# Designing a minibinder against a DUF2384 domain-containing protein

Our target is a DUF2384 domain-containing protein from Acetobacteraceae.

Here is its sequence: MGHIQTTPPDIIRQGLPVTAANAAVEAGQISLAELDRLAIPRKTLAHRNTLGRLTAEQSDRLDRLLRMIGLAETTFGDARQAAIWLRRPTAALDGEAPLELLDTDVGCRMVENLLGRIAHGIAA

And here is our starting minibinder: SFDEAYNYVKKELKKANIKKDDDVIEFYAFPVYLAAEGLGSDNALKSLLKRAPPKTQKALKKIIKDYAKKHGQNYDLEEILKSQ

Every structure and outcome we discuss is a computer prediction, and none is a laboratory measurement.

## Design 1: E26M, F27L, F30L

We begin with E26M, F27L and F30L in the binder's second helix, and predicted binding is much weaker. No reliable complex emerges, so consider what we give up. E26 hydrogen-bonds to the target's T90, F27 nestles among its T75, F76, I118 and I122, and F30 rests against its F76, I84, W85 and R88. Leucine is hydrophobic too, but may not fill the space those rings occupy.

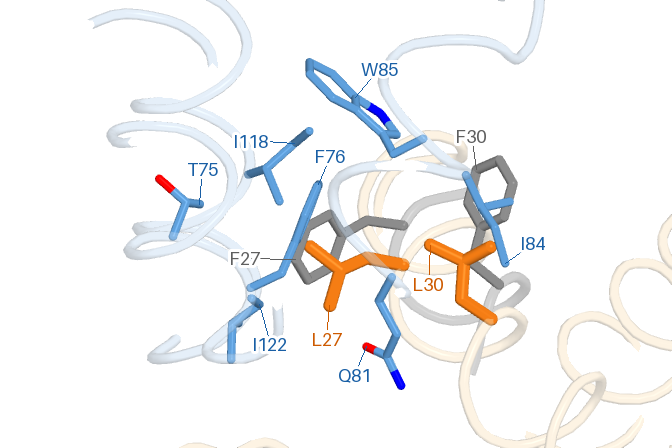
F27L and F30L near the target's F76, I84, W85 and I122, with old side chains gray, new ones orange and target residues blue. In every panel, a dashed line is a polar contact in that particular model; some don't hold up in repeat predictions, and the text doesn't count them.

## Design 2: F27L, A44D, A52H

The starting design remains our incumbent, the best so far. With F27L, A44D and A52H, predicted affinity is far lower, and the binder's placement is uncertain. Besides losing the ring, we put an acid where A44, in the third helix, meets the target's D78, which could cause repulsion. Loop residue A52 only brushes the target's I122.

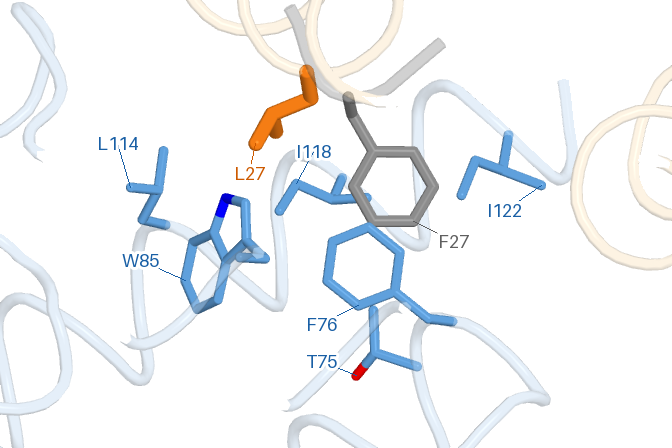
F27L among the target's F76, W85, I118 and I122.

## Design 3: F2L, F27L, L48Q

Next come F2L, F27L and L48Q, which make predicted binding much weaker, with no dependable complex. In the incumbent, the first helix's F2 leans on the target's R88, and the third helix's L48 grazes its I122. All three variants so far share F27L, making it our natural suspect, although it never appears alone.

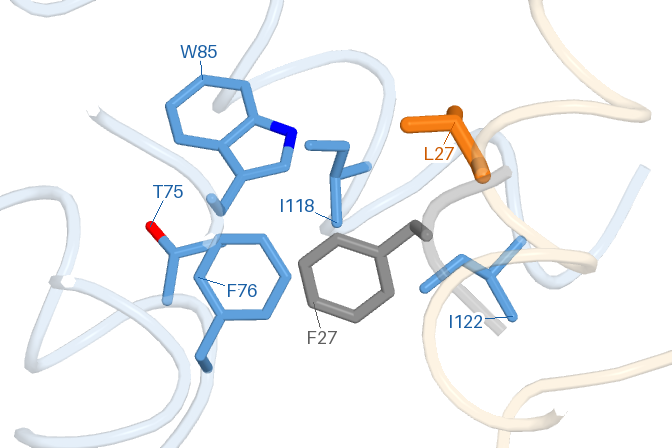
F27L beside the target's T75, F76, I118 and I122.

## Design 4: L34E, L39E, S47N

Now take L34E, L39E and S47N. Predicted binding is stronger, and this becomes the incumbent.

On the second helix, position 34 trades contact with the target's Q81 and I84 for a salt bridge to its R80. Loop residue E39 only skims that arginine, while N47, in the third helix, hydrogen-bonds to the target's F76 backbone. Elsewhere, the binder's D23 loses its salt bridge to the target's R117. Acids plausibly suit the neighborhood of R80 better than leucines, but the swaps share the credit.

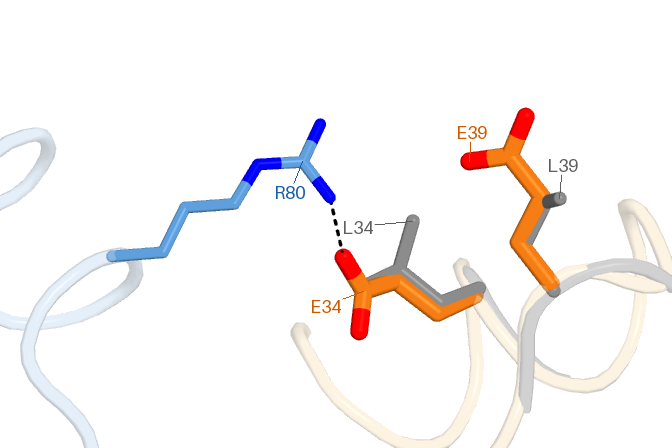
L34E and L39E near the target's R80, with the old binder laid onto the new pose.

## Design 5: K20E, E26S, F30Y

K20E, E26S and F30Y give far lower predicted affinity and no trustworthy arrangement. In the incumbent, loop residue K20 hydrogen-bonds to the target's G121 backbone, E26 pairs with its R88, and F30 lies against its Q81 and I84. Glutamate cannot replace lysine as a hydrogen-bond donor, serine has no charge, and tyrosine adds a hydroxyl to accommodate. Any of these could matter.

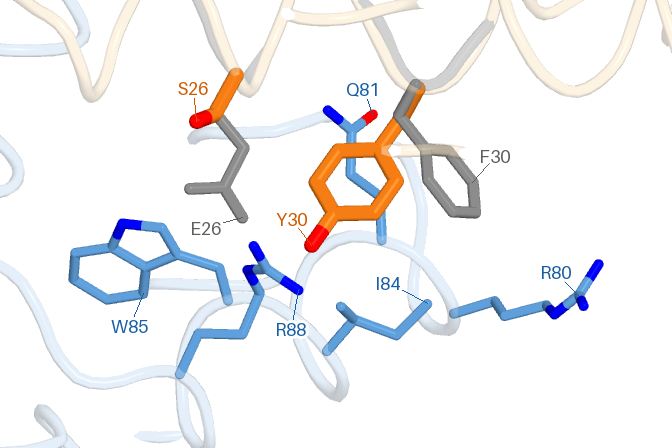
F30Y and E26S near the target's Q81, I84 and R88, with the variant laid onto the incumbent's pose.

## Design 6: F27Q, F30N

What about F27Q and F30N? Predicted binding is much weaker, and the binder finds no convincing position. Polar amides replace the rings covering the target's F76, I122 and I84. Since nothing else changes, at least one phenylalanine matters, probably because it buries this hydrophobic surface.

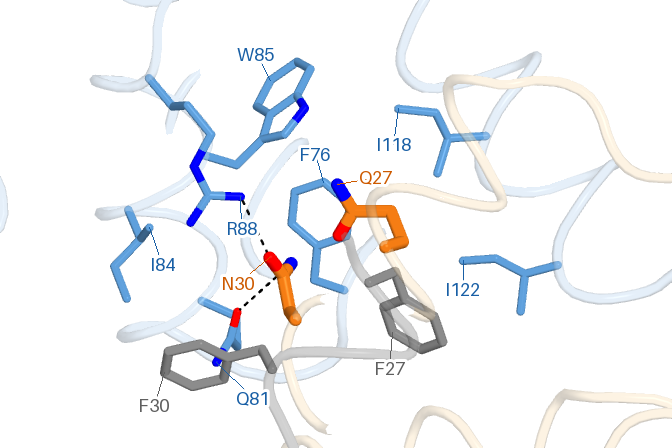
F27Q and F30N facing the target's F76, I84, W85 and I122.

## Design 7: K20S, N47S, P53L

With K20S, N47S and P53L, predicted affinity is far lower. We have no reliable new contacts to inspect. The incumbent's K20 and N47 bond to the target's backbone at G121 and F76, which serine may be too short to reach. P53 rests on the target's A123 and A124, and its rigid ring may also shape the binder's loop.

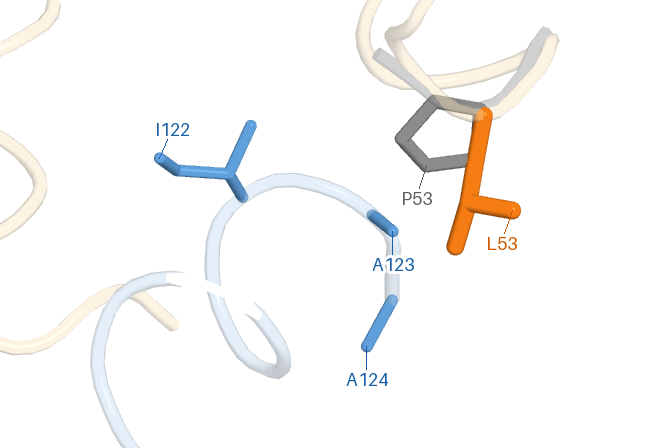
P53L near the target's I122, A123 and A124, with the variant laid onto the incumbent's pose.

## Design 8: F2D, D23Y, R51N

Here the swaps are F2D, D23Y and R51N, and predicted binding is weaker. D2 gains a salt bridge to the target's R88. On the second helix, Y23 exchanges hydrogen bonds to the target's W85 and T90 for contact with its A92, L114 and R117. But on the third helix, N51 loses arginine's bonds to the target's T75 and F76 backbone and its close fit against I122. That lost reach may outweigh the gains.

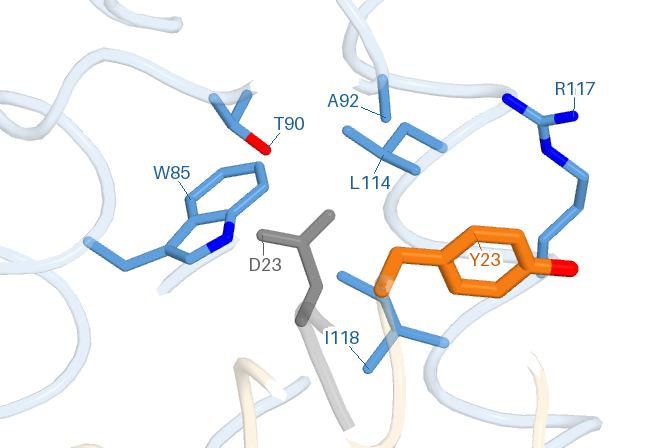
D23Y amid the target's W85, T90, A92, L114, R117 and I118.

## Design 9: D23L, P31K, N47D

D23L, P31K and N47D bring higher predicted affinity, so we carry all three forward.

L23 gives up aspartate's hydrogen bonds and settles against the target's L114 and R117, whose hydrocarbon portions plausibly suit leucine. Where P31 hardly reaches the target's Q81, K31 hydrogen-bonds to it and to the F76 backbone. Removing proline may also steady the second helix. Notice that D47 loses asparagine's backbone bond, so that contact is dispensable here.

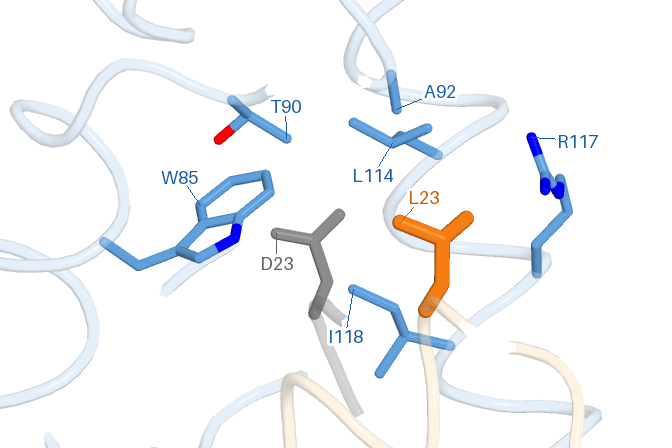
D23L beside the target's L114, R117 and I118.

## Design 10: F30R, K31D, E34A

We turn to F30R, K31D and E34A, and predicted binding is much weaker, with no credible complex. The swaps remove the ring against the target's F76 and I84, lysine's bonds to its F76 and Q81, and the salt bridge to its R80. An arginine at binder position 30 may also sit poorly near the target's own arginines.

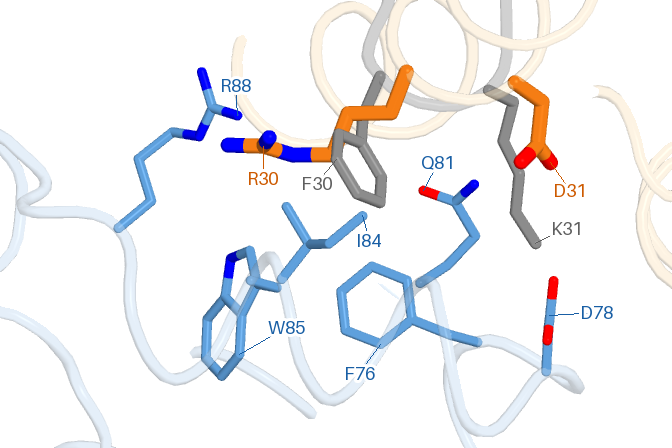
F30R and K31D near the target's F76, D78, Q81, I84 and R88.

## Design 11: R51K, A52S

With R51K and A52S, predicted binding is stronger, giving us a new incumbent. R51 bonds to the target's T75 backbone and lies against its I122, whereas K51 bonds to the backbone of T74. S52, like alanine, makes only glancing contact.

Farther away, the binder's E39 backbone and S41 gain hydrogen bonds to the target's Q81 and D78, although its D21 loses a salt bridge to the target's R117. Perhaps the whole binder seats more favorably.

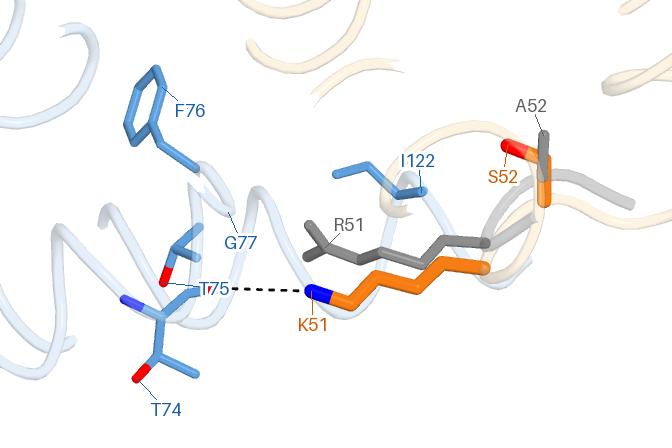
R51K and A52S near the target's T74, T75 and I122.

## Design 12: K31Q, G40V, D47N

K31Q, G40V and D47N leave predicted affinity essentially unchanged, and the incumbent stays. Q31 still touches the target's F76 but loses lysine's hydrogen bonds. In the loop, V40 leans on the target's Q81 where glycine makes a backbone bond, and the salt bridge from E34 to the target's R80 disappears. Meanwhile N47 bonds to the target's T75 and F76 backbone. Gains and losses appear to cancel.

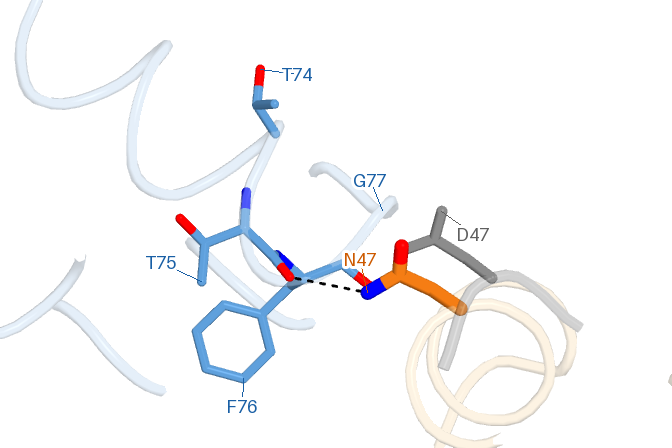
D47N alongside the target's T74, T75, F76 and G77.

## Design 13: A44S, D47N

Pair A44S with D47N, and predicted binding is weaker. S44, like alanine, only skirts the target around D78 and Q81. This time N47 makes no lasting contact, so the same swap behaves differently in different company. The contacts don't really explain this decline.

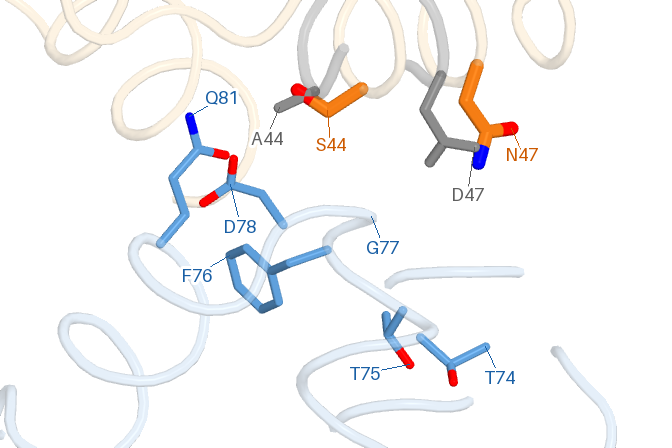
A44S and D47N near the target's T75, F76, D78 and Q81.

## Design 14: G40V, A44S

Combining G40V and A44S gives lower predicted affinity. S44 again adds little, while V40 loses glycine's backbone bond to the target's Q81. Its neighbors E39 and S41 also lose their bonds to the target's Q81 and D78. Glycine may permit a loop shape that branched valine resists.

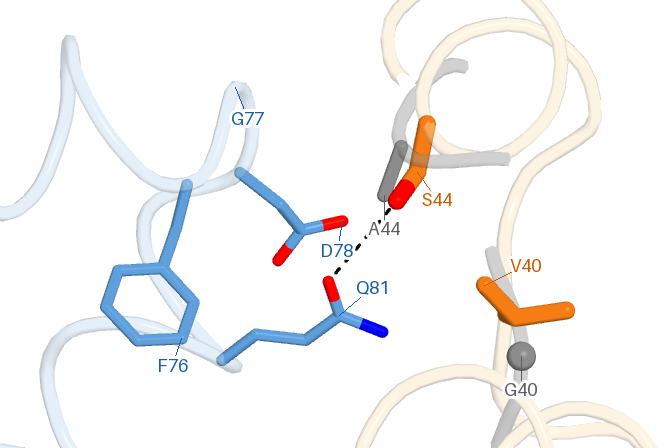
A44S and G40V beside the target's G77, D78 and Q81.

## Design 15: Y28I, A44S, D47N

For Y28I, A44S and D47N, predicted binding is weaker. On the second helix, I28 loses tyrosine's faint contact with the target's G121 and I122, and N47 merely grazes its T75. S44 now hydrogen-bonds to the target's Q81, but the binder's E39 backbone loses its bond to that residue. Every variant carrying A44S fares worse, which suggests alanine suits this spot better.

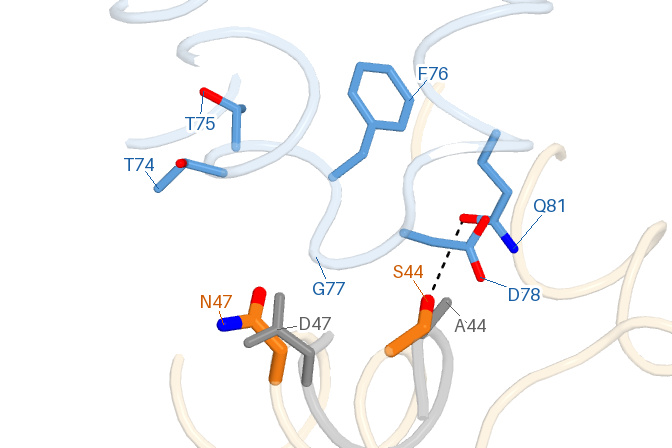
A44S and D47N facing the target's T75, G77, D78 and Q81.

## Design 16: F27M, Y28G, A44G

Now we have F27M, Y28G and A44G, and predicted affinity is far lower, with no well-defined complex. Flexible methionine may be a poor substitute for the ring against the target's F76, I118 and I122. Y28 and A44 touch the target only lightly, but glycines there could loosen the binder's helices.

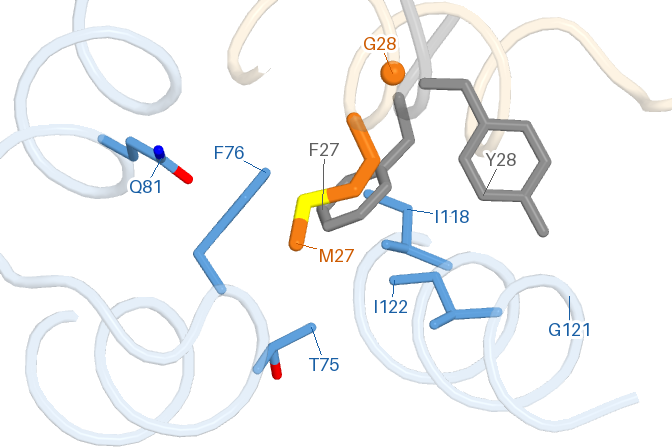
F27M and Y28G near the target's F76, I118, G121 and I122.

## Design 17: F27Y, L48E, K51E

F27Y, L48E and K51E make predicted binding much weaker. Y27 keeps phenylalanine's partners, the target's F76, I118 and I122, but brings a hydroxyl into hydrophobic surroundings. E48 abandons the target's I122 for a bond to its G77 backbone, and E51 loses the bond to its T74. The cost may come from burying polar groups, reversing the charge at 51, or both.

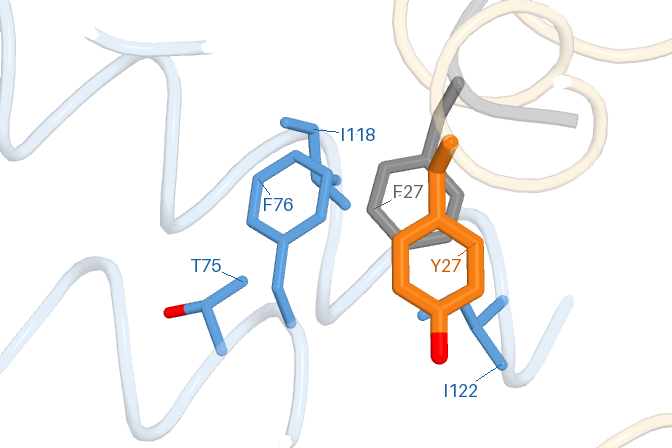
F27Y among the target's T75, F76, I118 and I122.

## Design 18: S1G, G40V

With S1G and G40V, predicted affinity is lower. The binder's first residue makes no steady contact either way. At the target's Q81, however, the backbone bonds from binder positions 39 and 40 disappear. Valine seems the likelier cause, though design 12 suggests other swaps can offset it.

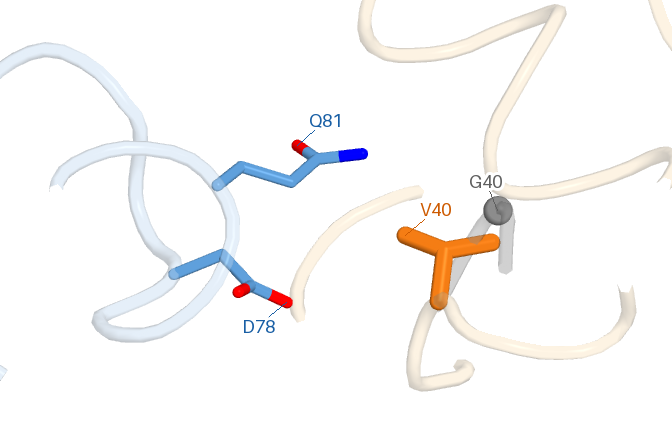
G40V beside the target's D78 and Q81.

## What this target wants from a binder

Our best overall is design 11, with far stronger predicted binding than the start. It carries D23L, P31K, L34E, L39E, S47D (by way of asparagine), R51K and A52S.

Here is its sequence: SFDEAYNYVKKELKKANIKKDDLVIEFYAFKVYEAAEGEGSDNALKDLLKKSPPKTQKALKKIIKDYAKKHGQNYDLEEILKSQ

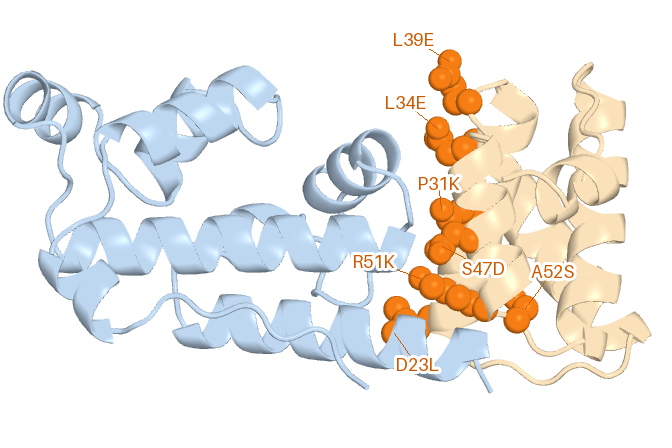
The final complex, with the target pale blue, the binder pale orange and side chains that differ from the start as orange spheres.

So what should we take home? The predictions favor a hydrophobic center on the binder's second helix: F27 against the target's F76, I118 and I122, F30 against its F76 and I84, and L23 beside its L114 and I118. The binder's V24, L48 and P53 extend that cover along the target's G121 to A124.

Around this center, they favor long hydrogen-bond donors, with the binder's K20, K31 and K51 reaching the target's backbone at G121, F76 and T74. They also favor acids at binder positions 34 and 39 facing the target's R80, glycine at 40 and serine at 41 bonding to its Q81 and D78, and alanine at 44.

They disfavor replacing either central phenylalanine, even with leucine or tyrosine, as well as putting short or acidic side chains at those lysine positions, serine at 44 or valine at 40. Because the swaps always come in groups, each of these preferences remains an inference.